# Substitutions in a nanobody modelled against a YerC/YecD protein

The starting design was a 118-residue nanobody (VHH) whose three CDR loops lay across helices and adjoining loops of its target, the TrpR-like protein YerC/YecD from Eubacteriales. All structures were predicted, and the effect of each substitution was inferred from the computed interface rather than measured.

Target sequence: MSRIKVKRSEEMDALFQAILTLKDLDECYAFFSDLLTVQEVSAIAQRMQVARLLAEGNTYESIRRQVPVSSSTITRINTELRYGSGGYQMVLERIYPNQTPSQPSE

Starting nanobody: QWQLVESGGGLVQAGGSLRLSCTASGFNFFLARIGWYRQTAGNEREWVAFIDHRGSTKYADSVKGRFTISRDNAKNTVYLQMNSLKPEDTAVYYCAASALYPRNRYHWGQGTPVTVSS

Predicted starting complex, target first:
């Protein structure tokens, strides 16, 4: 975890602590419906979908056929998957655990 | 469709060098994890070297210090530079790739033979 992250602050900590209290999907829908617009939630969900597809090895062209997203958005997410904090990969591995990890090096 | 094509194999004298190439298509090479494996007749494939999507490398003990794996994302190509070759390095060499996630699906090339003579 050596990549640039959102800077710590009391304000940011309070937000993430609130998110950490959410116990199920119903609570997530309730909180994020109050916090964000439908458009904002949809954009965030779209980024998660693109991150998953990229991490699964899909090409940009394949993703653009499946998701209404610009090439620049795909590129930004692809860069975060390669050079970012590992946050996308960490969450994806937790959500979709039915896939067996591989160890090319061990 | 994931495709991997190895090249650069051949016959070389002990102490010599070879450079293998693995050219890839049909998948997001930028985030792929790639390894080299080798196989002798009657044996299971043996892992040789690995490079992840960030360029971090690992090597089997038997080749450490003699082999170097590298990648060129612009050319969708992974290389294995093999120096100080020994007769025991004689094998068919395969490249294999997996997506960043999930890690359990390997896609294999057809292999390139390497023979190291005394």
């Amino acid at each position: 975890m050596s990549r640039i992250k959102v800077k710590r602050s009391e304000e940011m900590d309070a937000l993430f602590q609130a998110i950490l209290t959410l116990k199920d999907l119903d609570e997530c829908y309730a909180f994020f419906s109050d916090l964000l617009t439908v458009q904002e939630v949809s954009a965030i969900a779209q980024r998660m979908q693109v991150a998953r597809l990229l991490a699964e090895g899909n090409t940009y062209e394949s993703i653009r056929r499946q998701v209404p997203v610009s090439s620049s958005t795909i590129t930004r997410i692809n860069t975060e998957l390669r050079y970012g904090s590992g946050g996308y990969q960490m969450v994806l591995e937790r959500i979709y655990p039915n896939q067996t990890p591989s160890q090319p090096s061990e | 469709q994931w495709q991997l094509v190895e090249s650069g194999g051949g016959l070389v004298q002990a102490g010599g060098s070879l450079r293998l190439s693995c050219t890839a298509s049909g998948f997001n090479f930028f985030l792929a994890r790639i390894g080299w494996y080798r196989q002798t007749a009657g044996n299971e494939r043996e892992w040789v070297a690995f490079i992840d999507h960030r360029g971090s490398t690992k090597y089997a003990d038997s080749v450490k210090g003699r082999f170097t794996i590298s990648r060129d994302n612009a050319k969708n190509t992974v290389y294995l530079q093999m120096n100080s070759l020994k007769p025991e390095d004689t094998a068919v060499y395969y490249c294999a790739a997996s997506a960043l996630y999930p890690r359990n699906r390997y896609h294999w090339g057809q292999g390139t033979p390497v023979t190291v003579s005394s």

Residues are numbered sequentially along each chain, not by an antibody scheme. In CDR1, Asn28 hydrogen-bonded to target Gly57 and Asn78, while Leu31 rested against target Leu54, Asn78, Leu81 and Arg82. CDR2 met the target around Arg82 and Gly84, and CDR3 paired with its backbone at Ala55 and Glu56. Each variant was compared with the template, meaning the best design up to that point.

## CDR3 and the surface around target Arg82

Variant 1 combined F30W, L100N and Y101K. Phe30 had contacted target Asn78 and Arg82; Leu100, target Ala55, Leu81 and Gln89; and Tyr101, target Ala55, Leu92, Glu93 and Tyr96. Predicted binding was much weaker, and no reliable complex emerged. Placing polar side chains on a largely nonpolar patch may have been responsible, although the substitutions were not separated.

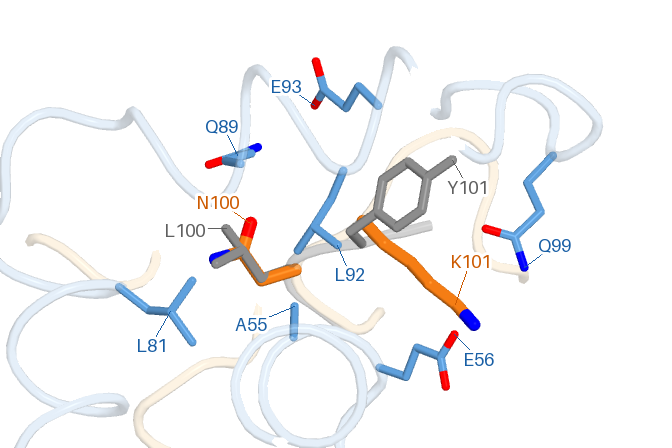
Y101K and L100N are overlaid on the template's pose near target Ala55, Leu81 and Leu92, with old side chains gray, new ones orange and target residues blue. Only one of the repeated predictions is pictured each time, with dashes for its possible hydrogen bonds; a bond that most other predictions lack is treated as absent in the text.

Variant 2 carried A99H, at a CDR3 alanine that lay against target Glu56. The substitution was expected to reduce affinity. The nanobody's placement became uncertain, possibly because histidine needed more room than this site offered.

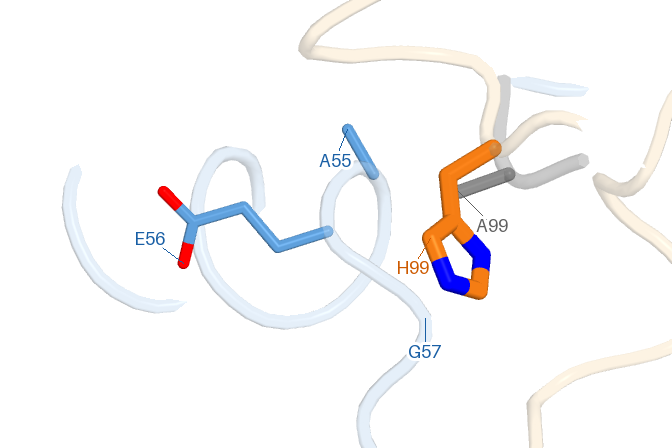
A99H is shown beside target Ala55, Glu56 and Gly57.

Variant 3 introduced F27Y, F30L and L100K. Phe27 in CDR1 had only grazed target Gly57 and Thr59, whereas Phe30 leaned on target Arg82 and Leu100 on target Ala55 and Leu81. Predicted binding weakened sharply, leaving no dependable pose. A charged lysine would plausibly fit poorly in the leucine's nonpolar site, but the CDR1 changes may have contributed.

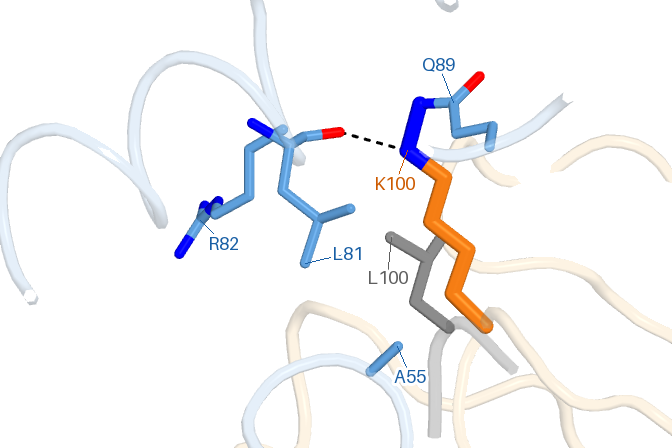
L100K is shown with target Ala55, Leu81, Arg82 and Gln89.

In variant 4, H53D replaced a CDR2 histidine that rested on target Arg82 and hydrogen-bonded to it through the backbone. Modelled binding was weaker. No contacts could be assigned with confidence, but a negative charge near the arginine apparently did not make up for losing the ring.

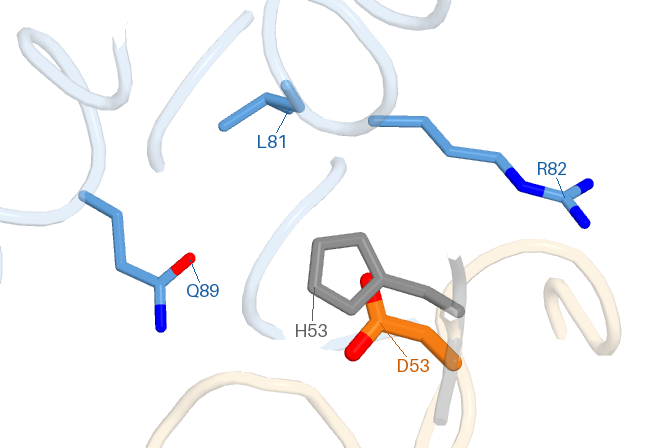
H53D is shown near target Leu81, Arg82 and Gln89.

Variant 5 joined H53L, at that same Arg82 contact, to P102N and Y106W in CDR3, where the original residues had brushed target Glu56 and Gln103, respectively. A large loss of affinity was predicted, and the binding geometry was unresolved. Together with variant 4, this suggested a preference for His53, without isolating its role here.

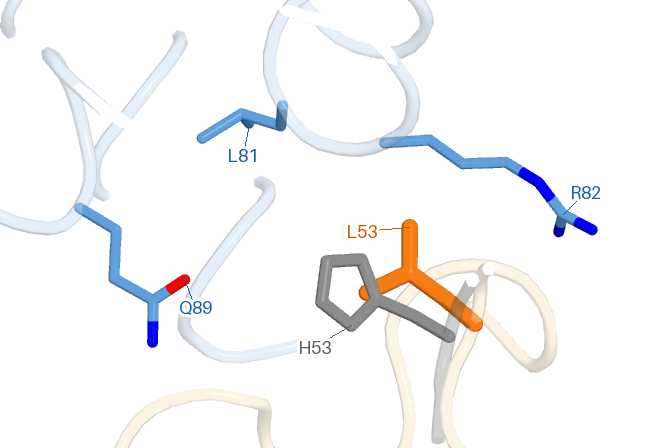
H53L is overlaid on the template's pose beside target Leu81, Arg82 and Gln89.

Variant 6 comprised F30D, I34L and L100M. Phe30 had lain against target Asn78 and Arg82, Ile34 had no persistent target contact, and Leu100 had touched target Ala55, Leu81 and Gln89. Predicted binding was much stronger, and this variant became the template. Met100 kept the leucine's contacts, Leu34 stayed off the interface, Asp30 only skimmed target Asn78 and Arg82, and His53 lost its backbone hydrogen bond to that arginine. Attraction between Asp30 and the arginine may have helped, but the contacts did not explain so large a gain.

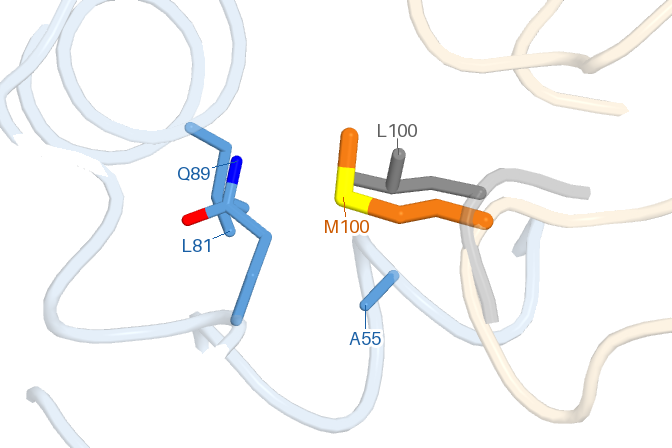
L100M is shown against target Ala55, Leu81 and Gln89.

Variant 7 made the single substitution Y101I. In the template, Tyr101 lay against target Glu93 and Tyr96 and shared a backbone hydrogen bond with target Ala55. The change was expected to enhance affinity and was carried forward. Ile101 preserved those contacts and also nestled against target Ala55, Glu56 and Leu92, suggesting that a branched aliphatic group fitted better between the helices. Elsewhere, nanobody Arg33 gained a salt bridge to target Glu93, while nanobody Leu31, Trp47 and Phe50 lost some packing.

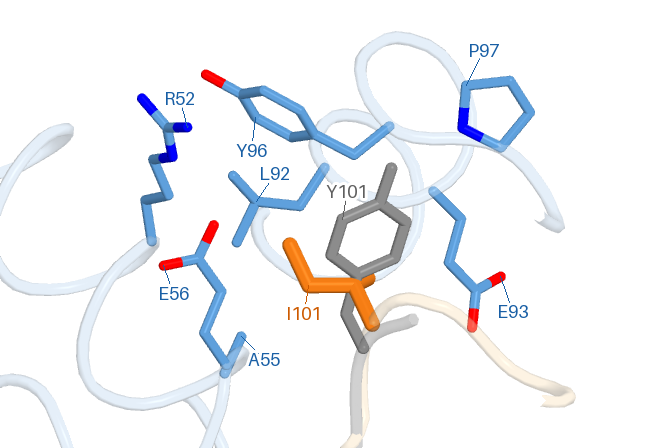
Y101I is shown among target Ala55, Glu56, Leu92, Glu93 and Tyr96.

## CDR1 and the interface rim

Variant 8 paired D30W with R105N. In the current template, Asp30 formed a salt bridge with target Arg82, while Arg105 in CDR3 had no lasting partner on the target. Predicted binding was weaker. Trp30 still lay against the arginine but could not pair with its charge, although the role of that loss could not be separated from the effects of added bulk or R105N.

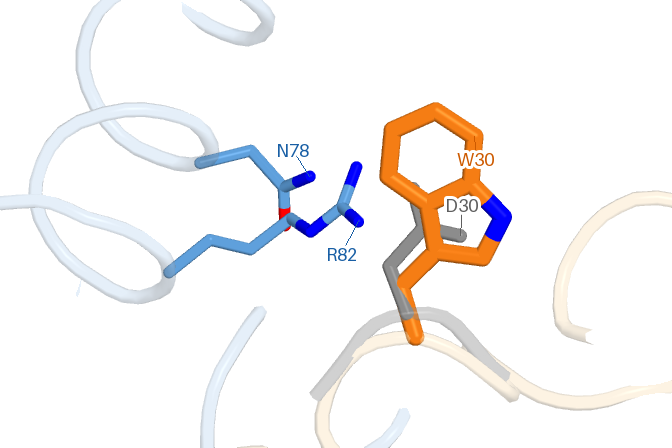
D30W is shown beside target Asn78 and Arg82.

Variant 9 carried F27Y alone, at the phenylalanine that lightly touched target Gly57 and Thr59. It was expected to reduce affinity. Tyr27 made the same marginal contacts, and nanobody His53 gained a hydrogen bond to target Gln89, so the interface offered no evident reason for the decline.

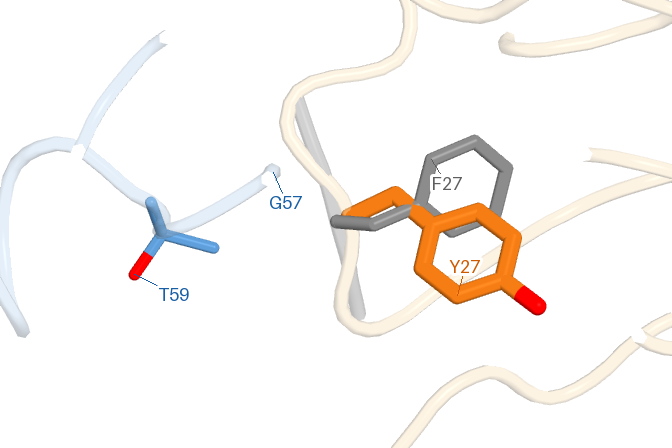
F27Y is shown near target Gly57 and Thr59.

Variant 10 contained P102N and R105K. Pro102 had rested on target Gln99, and Arg105 had made no consistent contact. Predicted binding was essentially unchanged, and the template was retained. Asn102 formed a backbone hydrogen bond to target Asn98 and nanobody Tyr106 bonded to target Gln103, but nanobody Arg33 and Ile101 both parted from target Glu93. These gains and losses may have cancelled.

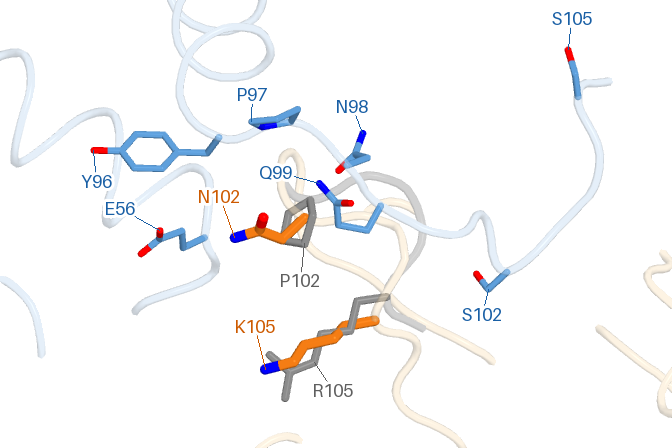
P102N and R105K are shown with target Glu56, Tyr96, Asn98 and Gln99.

In variant 11, D30V replaced the aspartate paired with target Arg82, and Y106I replaced a tyrosine in glancing contact with target Gln103. Expected affinity stayed about the same, and neither change was kept. Val30 still touched the arginine, while Ile106 had no regular target contact. The salt bridge therefore seemed dispensable, at least in this combination.

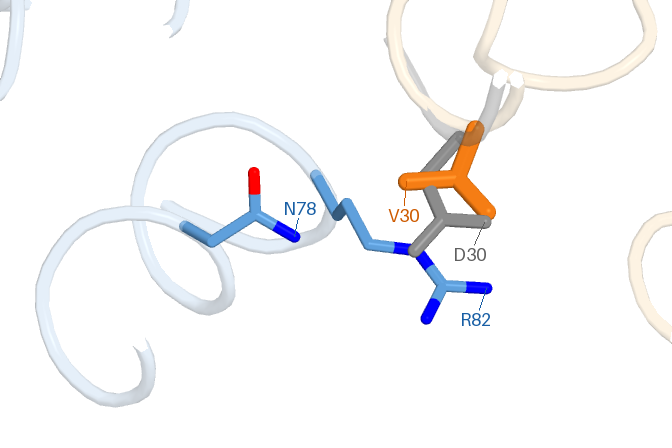
D30V is shown next to target Asn78 and Arg82.

## CDR3 between target Ala55 and Asn98

Variant 12 combined G26N, D30W and M100N. Gly26 in CDR1 had just reached target Thr59, Asp30 had paired with target Arg82, and Met100 had contacted target Ala55, Leu81 and Gln89. Modelled binding was far weaker, with no trustworthy placement of the nanobody. As in variants 1 and 3, a polar residue at position 100 was a likely contributor, though again it was not isolated.

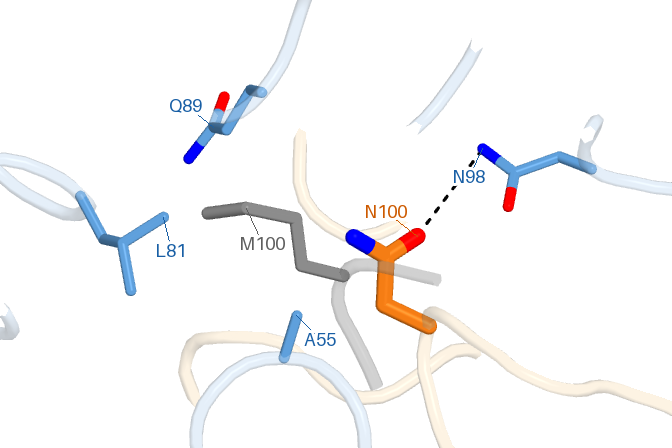
M100N is shown with target Ala55, Leu81, Gln89 and Asn98.

Variant 13 altered the same methionine contact through M100L alone. Predicted binding was comparable, so the template kept Met100. Leucine retained the backbone bond and packing with target Ala55 but no longer reached target Leu81 or Gln89. Meanwhile, nanobody Leu31 regained contact with target Asn78, and nanobody His53 bonded to target Gln89. The site appeared to accept either hydrophobic side chain.

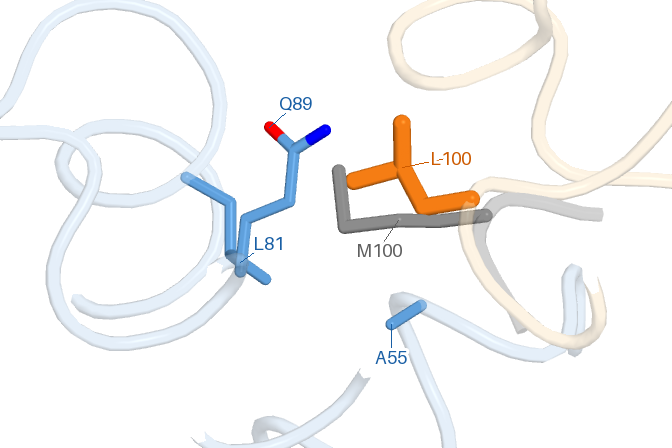
M100L is shown beside target Ala55, Leu81 and Gln89.

Variant 14 introduced A99Y and P102E, at residues that had leaned on target Glu56 and Gln99, respectively. The pair was expected to reduce affinity greatly, and no credible complex was obtained. Crowding at position 99 would agree with variant 2, and repulsion between the new glutamate and target Glu56 may have added to it.

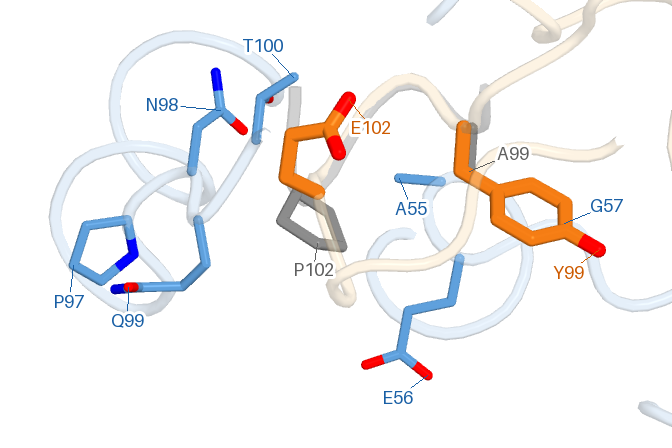
A99Y and P102E are shown near target Glu56, Gly57, Asn98 and Gln99.

Variant 15 brought together M100L and P102N, replacing the methionine on target Ala55, Leu81 and Gln89 and the proline on target Gln99. Predicted binding was stronger, and both substitutions entered the template. Leu100 contacted target Ala55 and Gln89, while Asn102 hydrogen-bonded to target Glu56 and Asn98 and lay against target Tyr96. Nanobody Ile101 exchanged target Glu93 and Tyr96 for Arg52, nanobody Asp30 gained a hydrogen bond to target Asn78, and nanobody Arg33 lost its salt bridge. Neither substitution had helped in earlier variants, so the leucine may have let the loop settle where Asn102 could reach target Glu56.

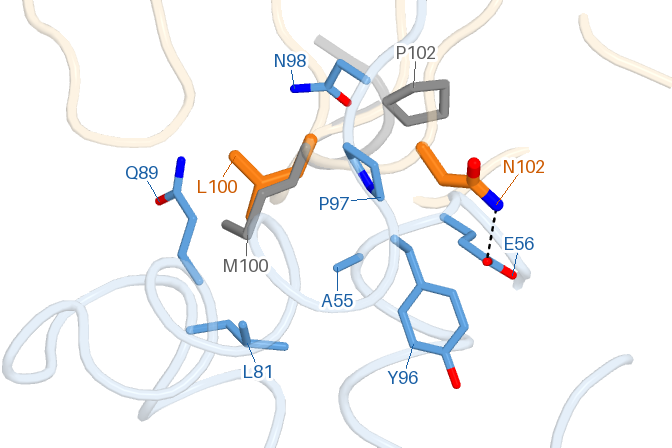
M100L and P102N are shown among target Ala55, Glu56, Gln89, Tyr96 and Asn98.

Variant 16 carried F27S and I101V. Phe27 had sat at the edge of target Gly57 and Thr59, and Ile101 against target Arg52, Ala55, Glu56 and Leu92. Much weaker binding was predicted. The nanobody shifted, and Val101 touched target Tyr96 but no longer Arg52 or Leu92. In CDR1, Asn28 lost its hold on target Gly57 and Asp30 its bond to target Asn78; new contacts from nanobody Gln1, Arg33 and Tyr37 evidently did not compensate. Phe27 may have supported the shape of CDR1, and valine may have been too short for its site.

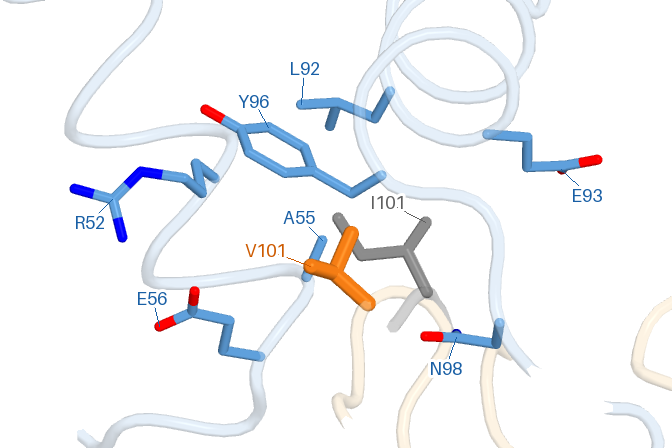
I101V is shown with target Arg52, Ala55, Glu56, Leu92 and Tyr96.

## The interface as a whole

Variant 15 was the best design, with a confidently modelled interface and much stronger predicted binding than the start. It carried F30D, I34L, Y101I and P102N, position 100 having returned to leucine.

Final nanobody: QWQLVESGGGLVQAGGSLRLSCTASGFNFDLARLGWYRQTAGNEREWVAFIDHRGSTKYADSVKGRFTISRDNAKNTVYLQMNSLKPEDTAVYYCAASALINRNRYHWGQGTPVTVSS

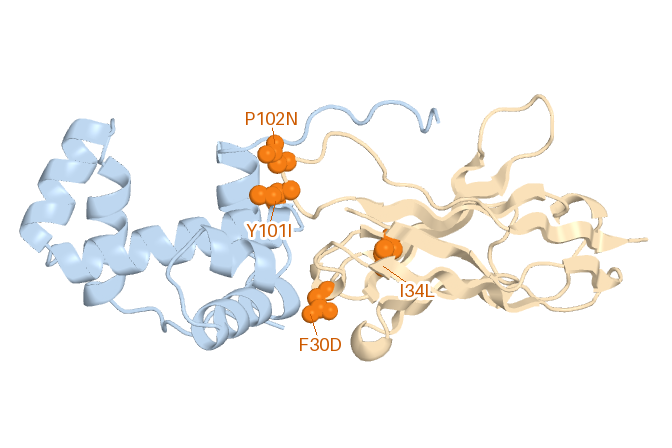
The final complex is shown with the target pale blue, the nanobody pale orange and side chains that differ from the start as orange spheres.

The predictions favored a CDR3 that paired with the backbone of target Ala55 and covered the surrounding surface with aliphatic side chains: leucine or methionine at position 100 and isoleucine at 101. Beside these, they favored a small alanine at 99 and, together with Leu100, a hydrogen-bonding asparagine at 102. The rest of the interface relied on nanobody Asn28 bonding to target Gly57 and Asn78, nanobody Leu31 covering target Leu54 and Leu81, and CDR2 His53 and Arg54 bonding to the target backbone. Aspartate suited position 30 next to target Arg82, although valine also appeared tolerable.

The predictions argued against bulk at position 99 and against replacing Phe27 or His53. On the less direct evidence of combined substitutions, they also disfavored asparagine or lysine at 100, lysine or valine at 101, glutamate at 102 and tryptophan at 30.